# Reading a nanobody interface with VPS28, mutation by mutation

The target was the C-terminal domain of vacuolar protein sorting-associated protein 28 (VPS28) from Saccharomyces cerevisiae.

Target sequence: FNAKYVAEATGNFITVMDALKLNYNAKDQLHPLLAELLISINRVTRDDFENRSKLIDWIVRINKLSIGDTLTETQIRELLFDLELAYKSFYALLD

Starting nanobody, numbered sequentially along the chain: QVQLVESGGGLVQAGGSLRLSCAASRYISDTDVMAWFRRAPGKEREFVAAIDWGGGSAYYADSVKGRFTISRDHAKNTVSLQMNSLRPEDTAVYYCAILRLYRRGGSYYVYDYWGQGTRVTVSA

Predicted structure:
Amino acid sequence: FNAKYVAEATGNFITVMDALKLNYNAKDQLHPLLAELLISINRVTRDDFENRSKLIDWIVRINKLSIGDTLTETQIRELLFDLELAYKSFYALLD
Amino acid sequence: QVQLVESGGGLVQAGGSLRLSCAASRYISDTDVMAWFRRAPGKEREFVAAIDWGGGSAYYADSVKGRFTISRDHAKNTVSLQMNSLRPEDTAVYYCAILRLYRRGGSYYVYDYWGQGTRVTVSA
Repeated sequence: FNAKYVAEATGNFITVMDALKLNYNAKDQLHPLLAELLISINRVTRDDFENRSKLIDWIVRINKLSIGDTLTETQIRELLFDLELAYKSFYALLD
Repeated sequence: QVQLVESGGGLVQAGGSLRLSCAASRYISDTDVMAWFRRAPGKEREFVAAIDWGGGSAYYADSVKGRFTISRDHAKNTVSLQMNSLRPEDTAVYYCAILRLYRRGGSYYVYDYWGQGTRVTVSA
């Protein structure tokens, strides 16, 4: 694994999860964070890992929102849960 | 704007197989993700499988792992979904999608484009 790419992906995971913990819920705030995360993961590894597909699913779901729309509190909690599992699995893959 | 056309849907008995195909009308970038989603009657569209166009990495929903295989053919500009060991629960309209990377104002965005869908019916 490329160490710089691993550091970037790790930083992007933490950034998105922290934003969600701070109740950032707007499409315009979350979409670029999720896109950056997707790209940075793809630079580290081509391998599947648990919940990797959830990032794709969430990007599609968020794209259906209108400009100015937000995620509900339930969706924020669901997204955070999905990303925490994805991060754990991503971290385990690096071993 | 890229257009996606699915084919290969139909009626099949449980335990059977089908192969879906999706042709893109335009160039597919190495950074694009090609995906299959499905929508069962009365349900929301759900993720099935995806493949990175350039790298060929494949990802699957848990419900289809080990039964479905996504693949790409650069020469034909197509993505395919081989569906084995089909179950009645796999009955749905299957949609091909492309998730395309776009850069705007120093940030990345991923936009999705969809085909019309192809119907798969799995009878008991």

The structures and outcomes here were all predicted by computer, and none was measured.

## 1. S57L and D112Q

Together, S57L in CDR2 and D112Q in CDR3 were predicted to weaken binding greatly, so the starting design remained the running best. The binder's Ser57 had hydrogen-bonded to the backbone of target Arg46. Leucine lost that bond and lay against the target's Arg46, Asp47, Asp48 and Arg52, charged surroundings for a greasy side chain. Binder Gln112 preserved the hydrogen bond to target Asn63, which made position 57 the likelier cause.

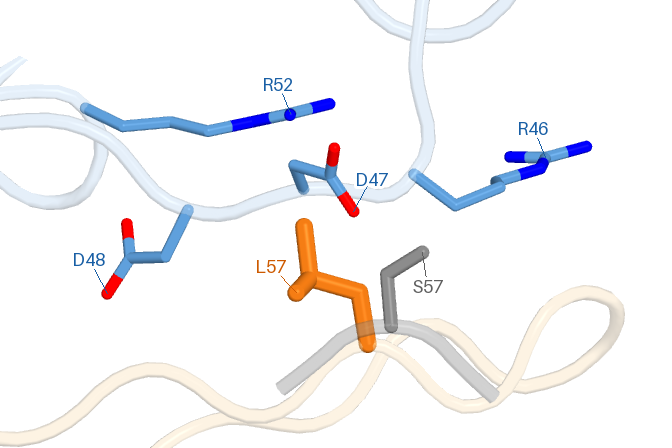
S57L beside target Arg46, Asp47, Asp48 and Arg52, with the old side chain in gray, the new one in orange and target residues in blue. Here and below, any dashes link polar atoms that lie close in one sampled model; only those that persist from model to model count as bonds in the text.

## 2. S57Q and A58N

The CDR2 pair S57Q and A58N weakened predicted binding slightly and was set aside. Binder Gln57 hydrogen-bonded to the target backbone at Arg46 and Asp47, while Asn58, like the alanine before it, only grazed target Asp48. A polar residue may suit this loop better than leucine, but the contacts did not explain the small decline.

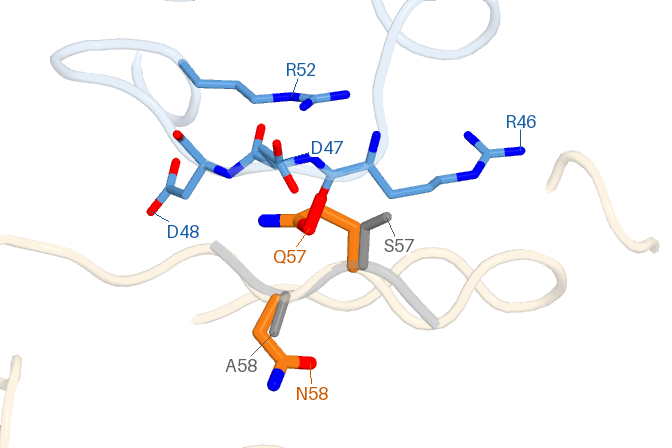
S57Q and A58N near target Arg46, Asp47, Asp48 and Arg52.

## 3. A58L and L101F

With A58L in CDR2 and L101F in CDR3, binding was predicted to strengthen greatly, and this variant became the running best. Binder Leu101 had touched target Ile39, whereas phenylalanine also reached Ala35 and Leu38 on the same helix, plausibly covering this hydrophobic patch more fully.

Binder Leu58 formed a main-chain hydrogen bond with the backbone of target Arg46. Nearby, the binder's Ser57 switched its bond to the backbone of target Thr45, and the backbone of binder Tyr60 engaged target Asp48. Either region could have supplied the gain.

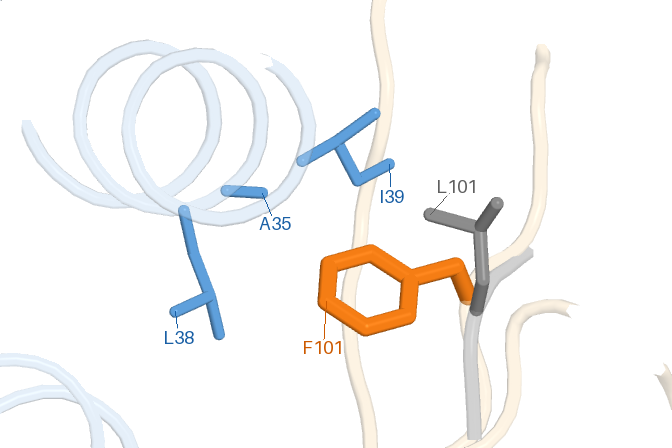
L101F with target Ala35, Leu38 and Ile39.

## 4. Y108K and V110S

The CDR3 mutations Y108K and V110S were predicted to weaken binding and were dropped. Binder Tyr108 had rested against the target's Ala35, Glu36 and Ile39. Lysine made a salt bridge to Glu36 but gave up Ala35. Binder Ser110 hydrogen-bonded to target His31 and Asn63, yet lost valine's packing against His31, Ala35 and Ile59. The new polar bonds apparently did not repay the lost nonpolar contact.

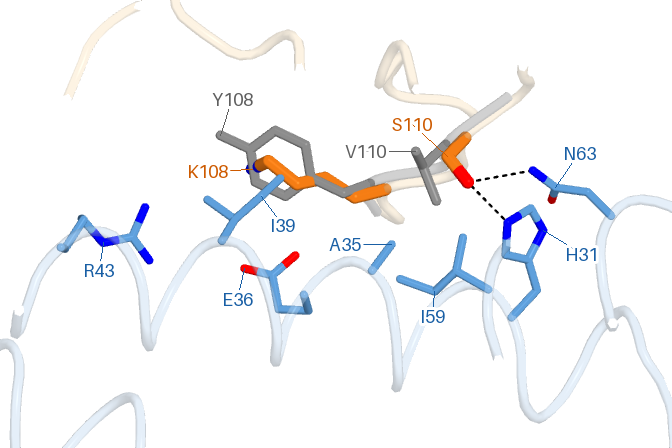
Y108K and V110S among target His31, Ala35, Glu36, Ile39, Ile59 and Asn63.

## 5. D52L and S57E

Combining D52L and S57E in CDR2 left predicted binding about the same, and the running best stood. Binder position 52 only skimmed target Asn42 with either side chain. Binder Glu57 lost serine's hydrogen bonds to target Thr45 and Arg52, suggesting that those bonds were dispensable.

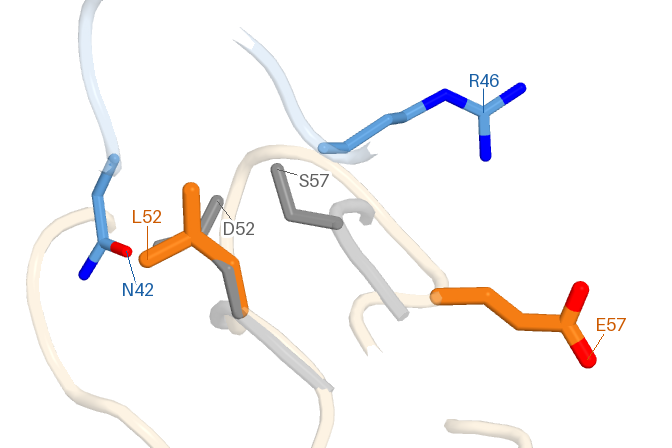
S57E and D52L near target Asn42 and Arg46, with the old binder overlaid on the new pose.

## 6. L58T, Y109E and D112T

A variant carrying L58T, Y109E and D112T was predicted to weaken binding sharply and was discarded. Binder Thr58 lost the backbone bond to target Arg46. In CDR3, Tyr109 had leaned on target His31 and Pro32, but glutamate found no lasting partner. Binder Thr112 gained a hydrogen bond to target Asn63, which seemingly could not offset the losses.

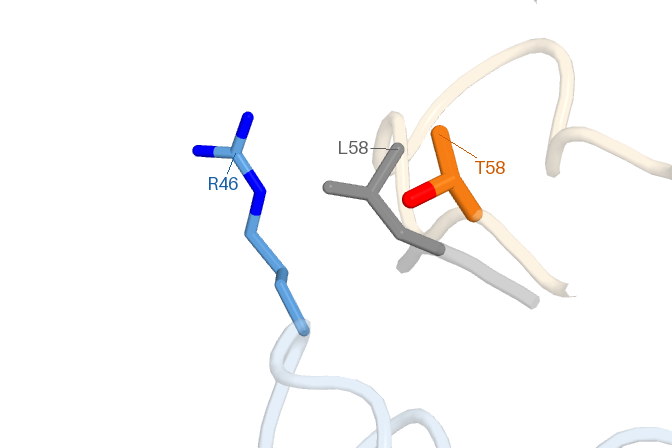
L58T beside target Arg46.

## 7. D52S, S107G and Y111D

D52S, S107G and Y111D jointly strengthened predicted binding, giving a new running best. All three new residues sat at the fringe of the interface, and binder Asp111 gave up tyrosine's contact with target His31. Binder Ser57, meanwhile, settled against target Asn42 and hydrogen-bonded to its backbone. The benefit may have come from small loop adjustments, but the contacts singled out no one mutation.

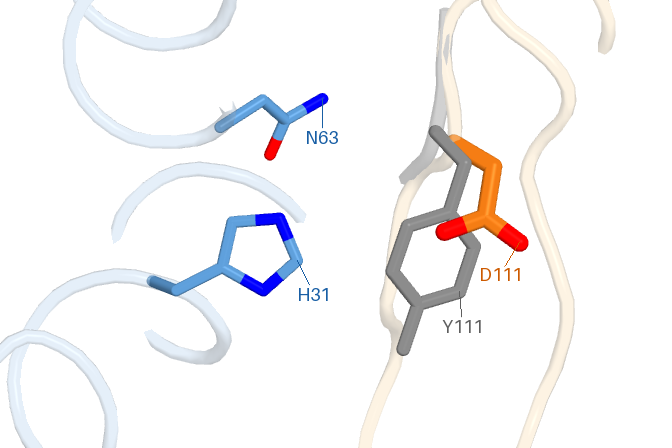
Y111D with target His31 and Asn63.

## 8. G55D and Y108W

Predicted binding was essentially unchanged by G55D and Y108W, so the pair was not adopted. Binder Asp55 bonded to target Arg46 through its backbone, an interaction that needs no acidic side chain. Binder Trp108 covered target Ala35, Glu36 and Ile39 just as tyrosine had, suggesting that either aromatic residue fitted.

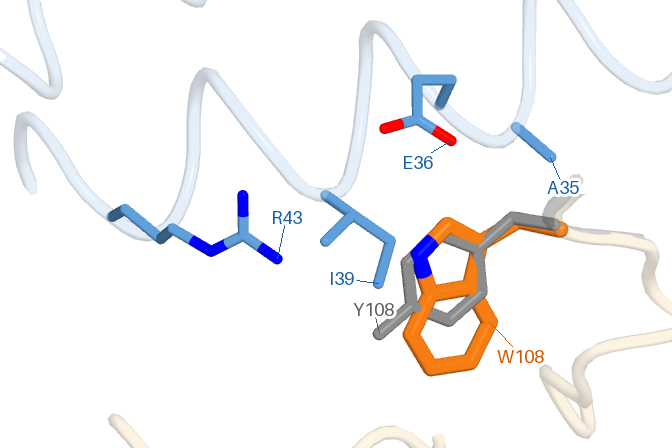
Y108W beside target Ala35, Glu36, Ile39 and Arg43.

## 9. S57W and V110Y

S57W with V110Y was predicted to weaken binding severely, and neither was kept. Binder Trp57 lay against target Arg46, abandoning serine's bonds to the Asn42 and Thr45 backbone. Binder Tyr110 reached target Val60 but lost its backbone bond to Asn63. The binder's framework residues Phe37 and Phe47 also left target Ile56, as though the added bulk had shifted the nanobody.

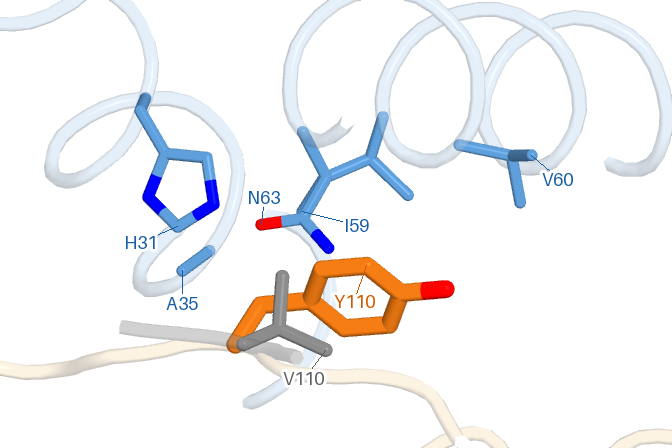
V110Y among target His31, Ala35, Ile59, Val60 and Asn63.

## 10. S57A and Y108W

Pairing S57A with Y108W was predicted to strengthen binding slightly, enough to make this the running best. Binder Ala57 stayed against target Asn42 without serine's hydrogen bonds, and binder Trp108 retained tyrosine's partners. A hydroxyl at position 57 thus seemed unnecessary, although the small gain could not be assigned to either mutation.

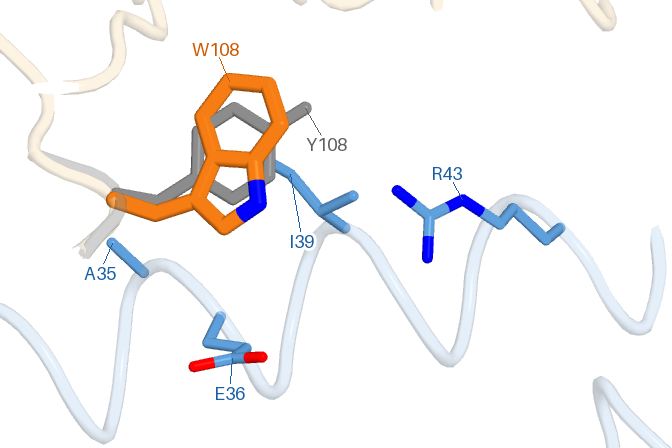
Y108W shown with target Ala35, Glu36, Ile39 and Arg43.

## 11. F101Y and Y109V

Introducing F101Y and Y109V into CDR3 weakened modelled binding, leaving the running best in place. Binder Tyr101 kept phenylalanine's contacts, though it brought a hydroxyl to a hydrophobic patch. Binder Val109 lost tyrosine's packing against target His31 and Pro32, probably because it was too short. That was the more visible loss, but both mutations may have contributed.

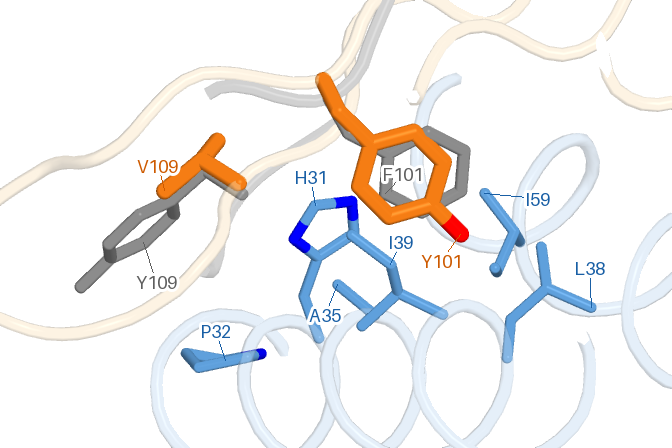
F101Y and Y109V with target His31, Pro32, Ala35, Leu38 and Ile39.

## 12. D111Y and D112N

D111Y and D112N made little difference to predicted binding and were not carried forward. The binder's restored Tyr111 only brushed target His31 and Asn63. Binder Asn112 held the hydrogen bond to target Asn63 and added contact with Val60. Neither position appeared to need a negative charge.

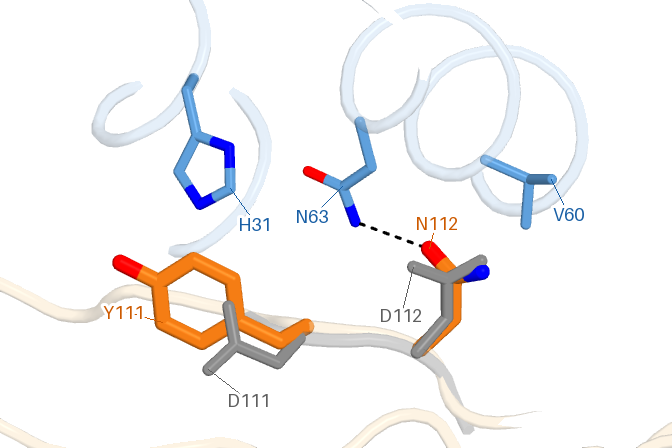
D112N and D111Y near target His31, Val60 and Asn63.

## 13. S52L and G56D

For S52L plus G56D in CDR2, the prediction was greatly weakened binding, and the variant was rejected. Binder Leu52 met target Asn42, and binder Asp56 formed a salt bridge with target Arg46. However, the binder's Ala57 left Asn42, and its Gly55 lost a backbone bond to Arg46. Leucine at 52 had been tolerated in variant 5, albeit in another background, so the loop may have depended on the flexibility of Gly56.

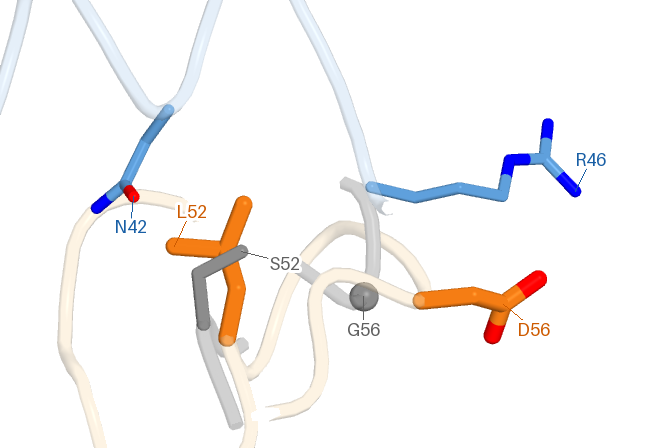
G56D and S52L beside target Asn42 and Arg46.

## 14. F101L and Y109E

Binding was predicted to weaken with F101L and Y109E, so the running best was retained. Binder Leu101 still reached target Ala35, Leu38 and Ile39. Binder Glu109 again made no stable contact, and neighboring Val110 lost its backbone bonds to target His31 and Asn63. Tyr109 may therefore have helped hold this stretch of CDR3 in place.

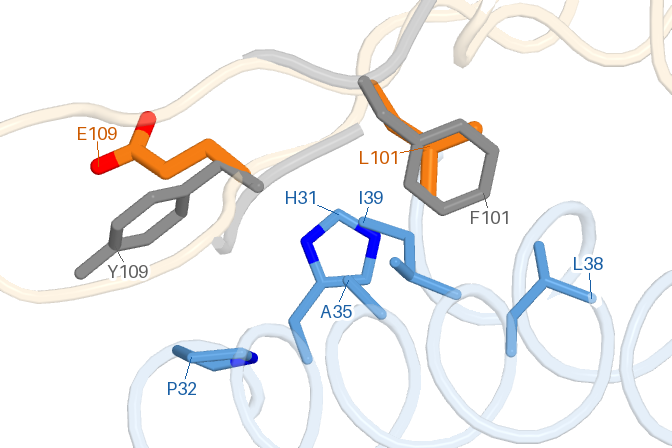
F101L and Y109E with target His31, Pro32, Ala35, Leu38 and Ile39.

## 15. A57L and Y59H

The CDR2 mutations A57L and Y59H were predicted to weaken binding by a wide margin and were not kept. Binder Tyr59 had hydrogen-bonded to target Asn42 while lying against Arg52 and Ile56. The shorter histidine bonded to target Ser53 instead. Binder Leu57 moved onto target Arg52, Ser53 and Ile56, and the framework's Phe37 and Phe47 lost Ile56, suggesting a broader rearrangement.

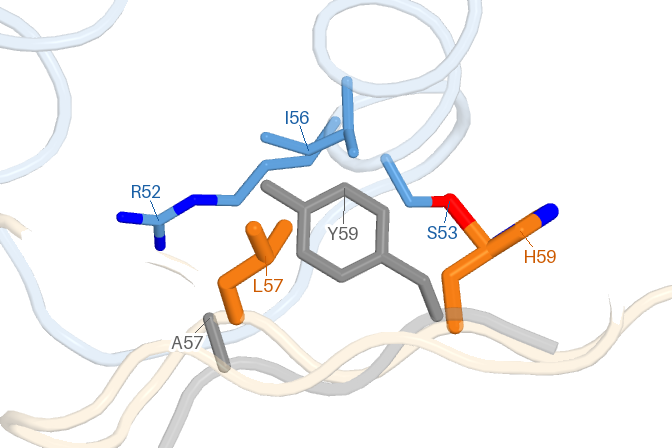
Y59H and A57L near target Arg52, Ser53 and Ile56, with the old binder overlaid on the new pose.

## The overall best and what the predictions favor

Variant 10 ranked highest, with far stronger predicted binding than the start. It carried D52S, S57A, A58L, L101F, S107G, Y108W and Y111D.

Final sequence: QVQLVESGGGLVQAGGSLRLSCAASRYISDTDVMAWFRRAPGKEREFVAAISWGGGALYYADSVKGRFTISRDHAKNTVSLQMNSLRPEDTAVYYCAILRFYRRGGGWYVDDYWGQGTRVTVSA

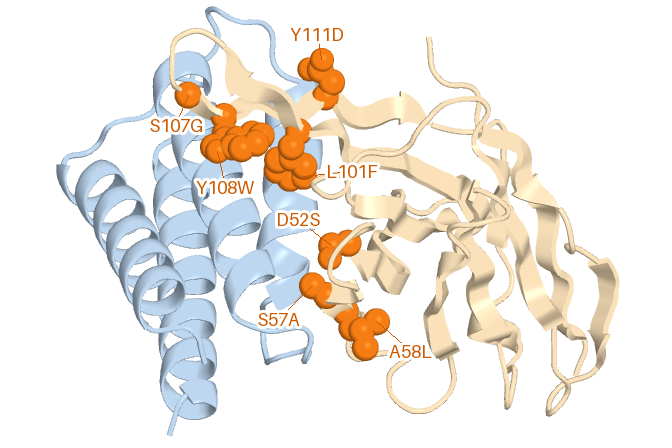
The whole final complex, with the target in pale blue, the binder in pale orange and side chains that differ from the start as orange spheres.

Because mutations came in groups, preferences at single positions remain inferences. In CDR3, the predictions favored aromatic and nonpolar cover for the target's helices: binder Phe101 over Ala35, Leu38 and Ile39, tryptophan or tyrosine at 108 over Ala35, Glu36 and Ile39, and binder Tyr109 against His31 and Pro32. A compact valine at 110 combined packing with backbone bonds to target His31 and Asn63, while aspartate or asparagine at 112 also bonded to Asn63. The binder's Phe37, Phe47, Leu99 and Trp114 together covered target Ile56 and Val60.

In CDR2, they favored glycine at 56, a small residue at 57, Leu58 with its backbone bonded to target Arg46, and Tyr59 spanning target Asn42, Arg52 and Ile56. They argued against bulky hydrophobic residues at binder position 57, serine or tyrosine at 110, and replacing the tyrosines at 59 and 109. They also disfavored salt bridges gained at the cost of existing packing.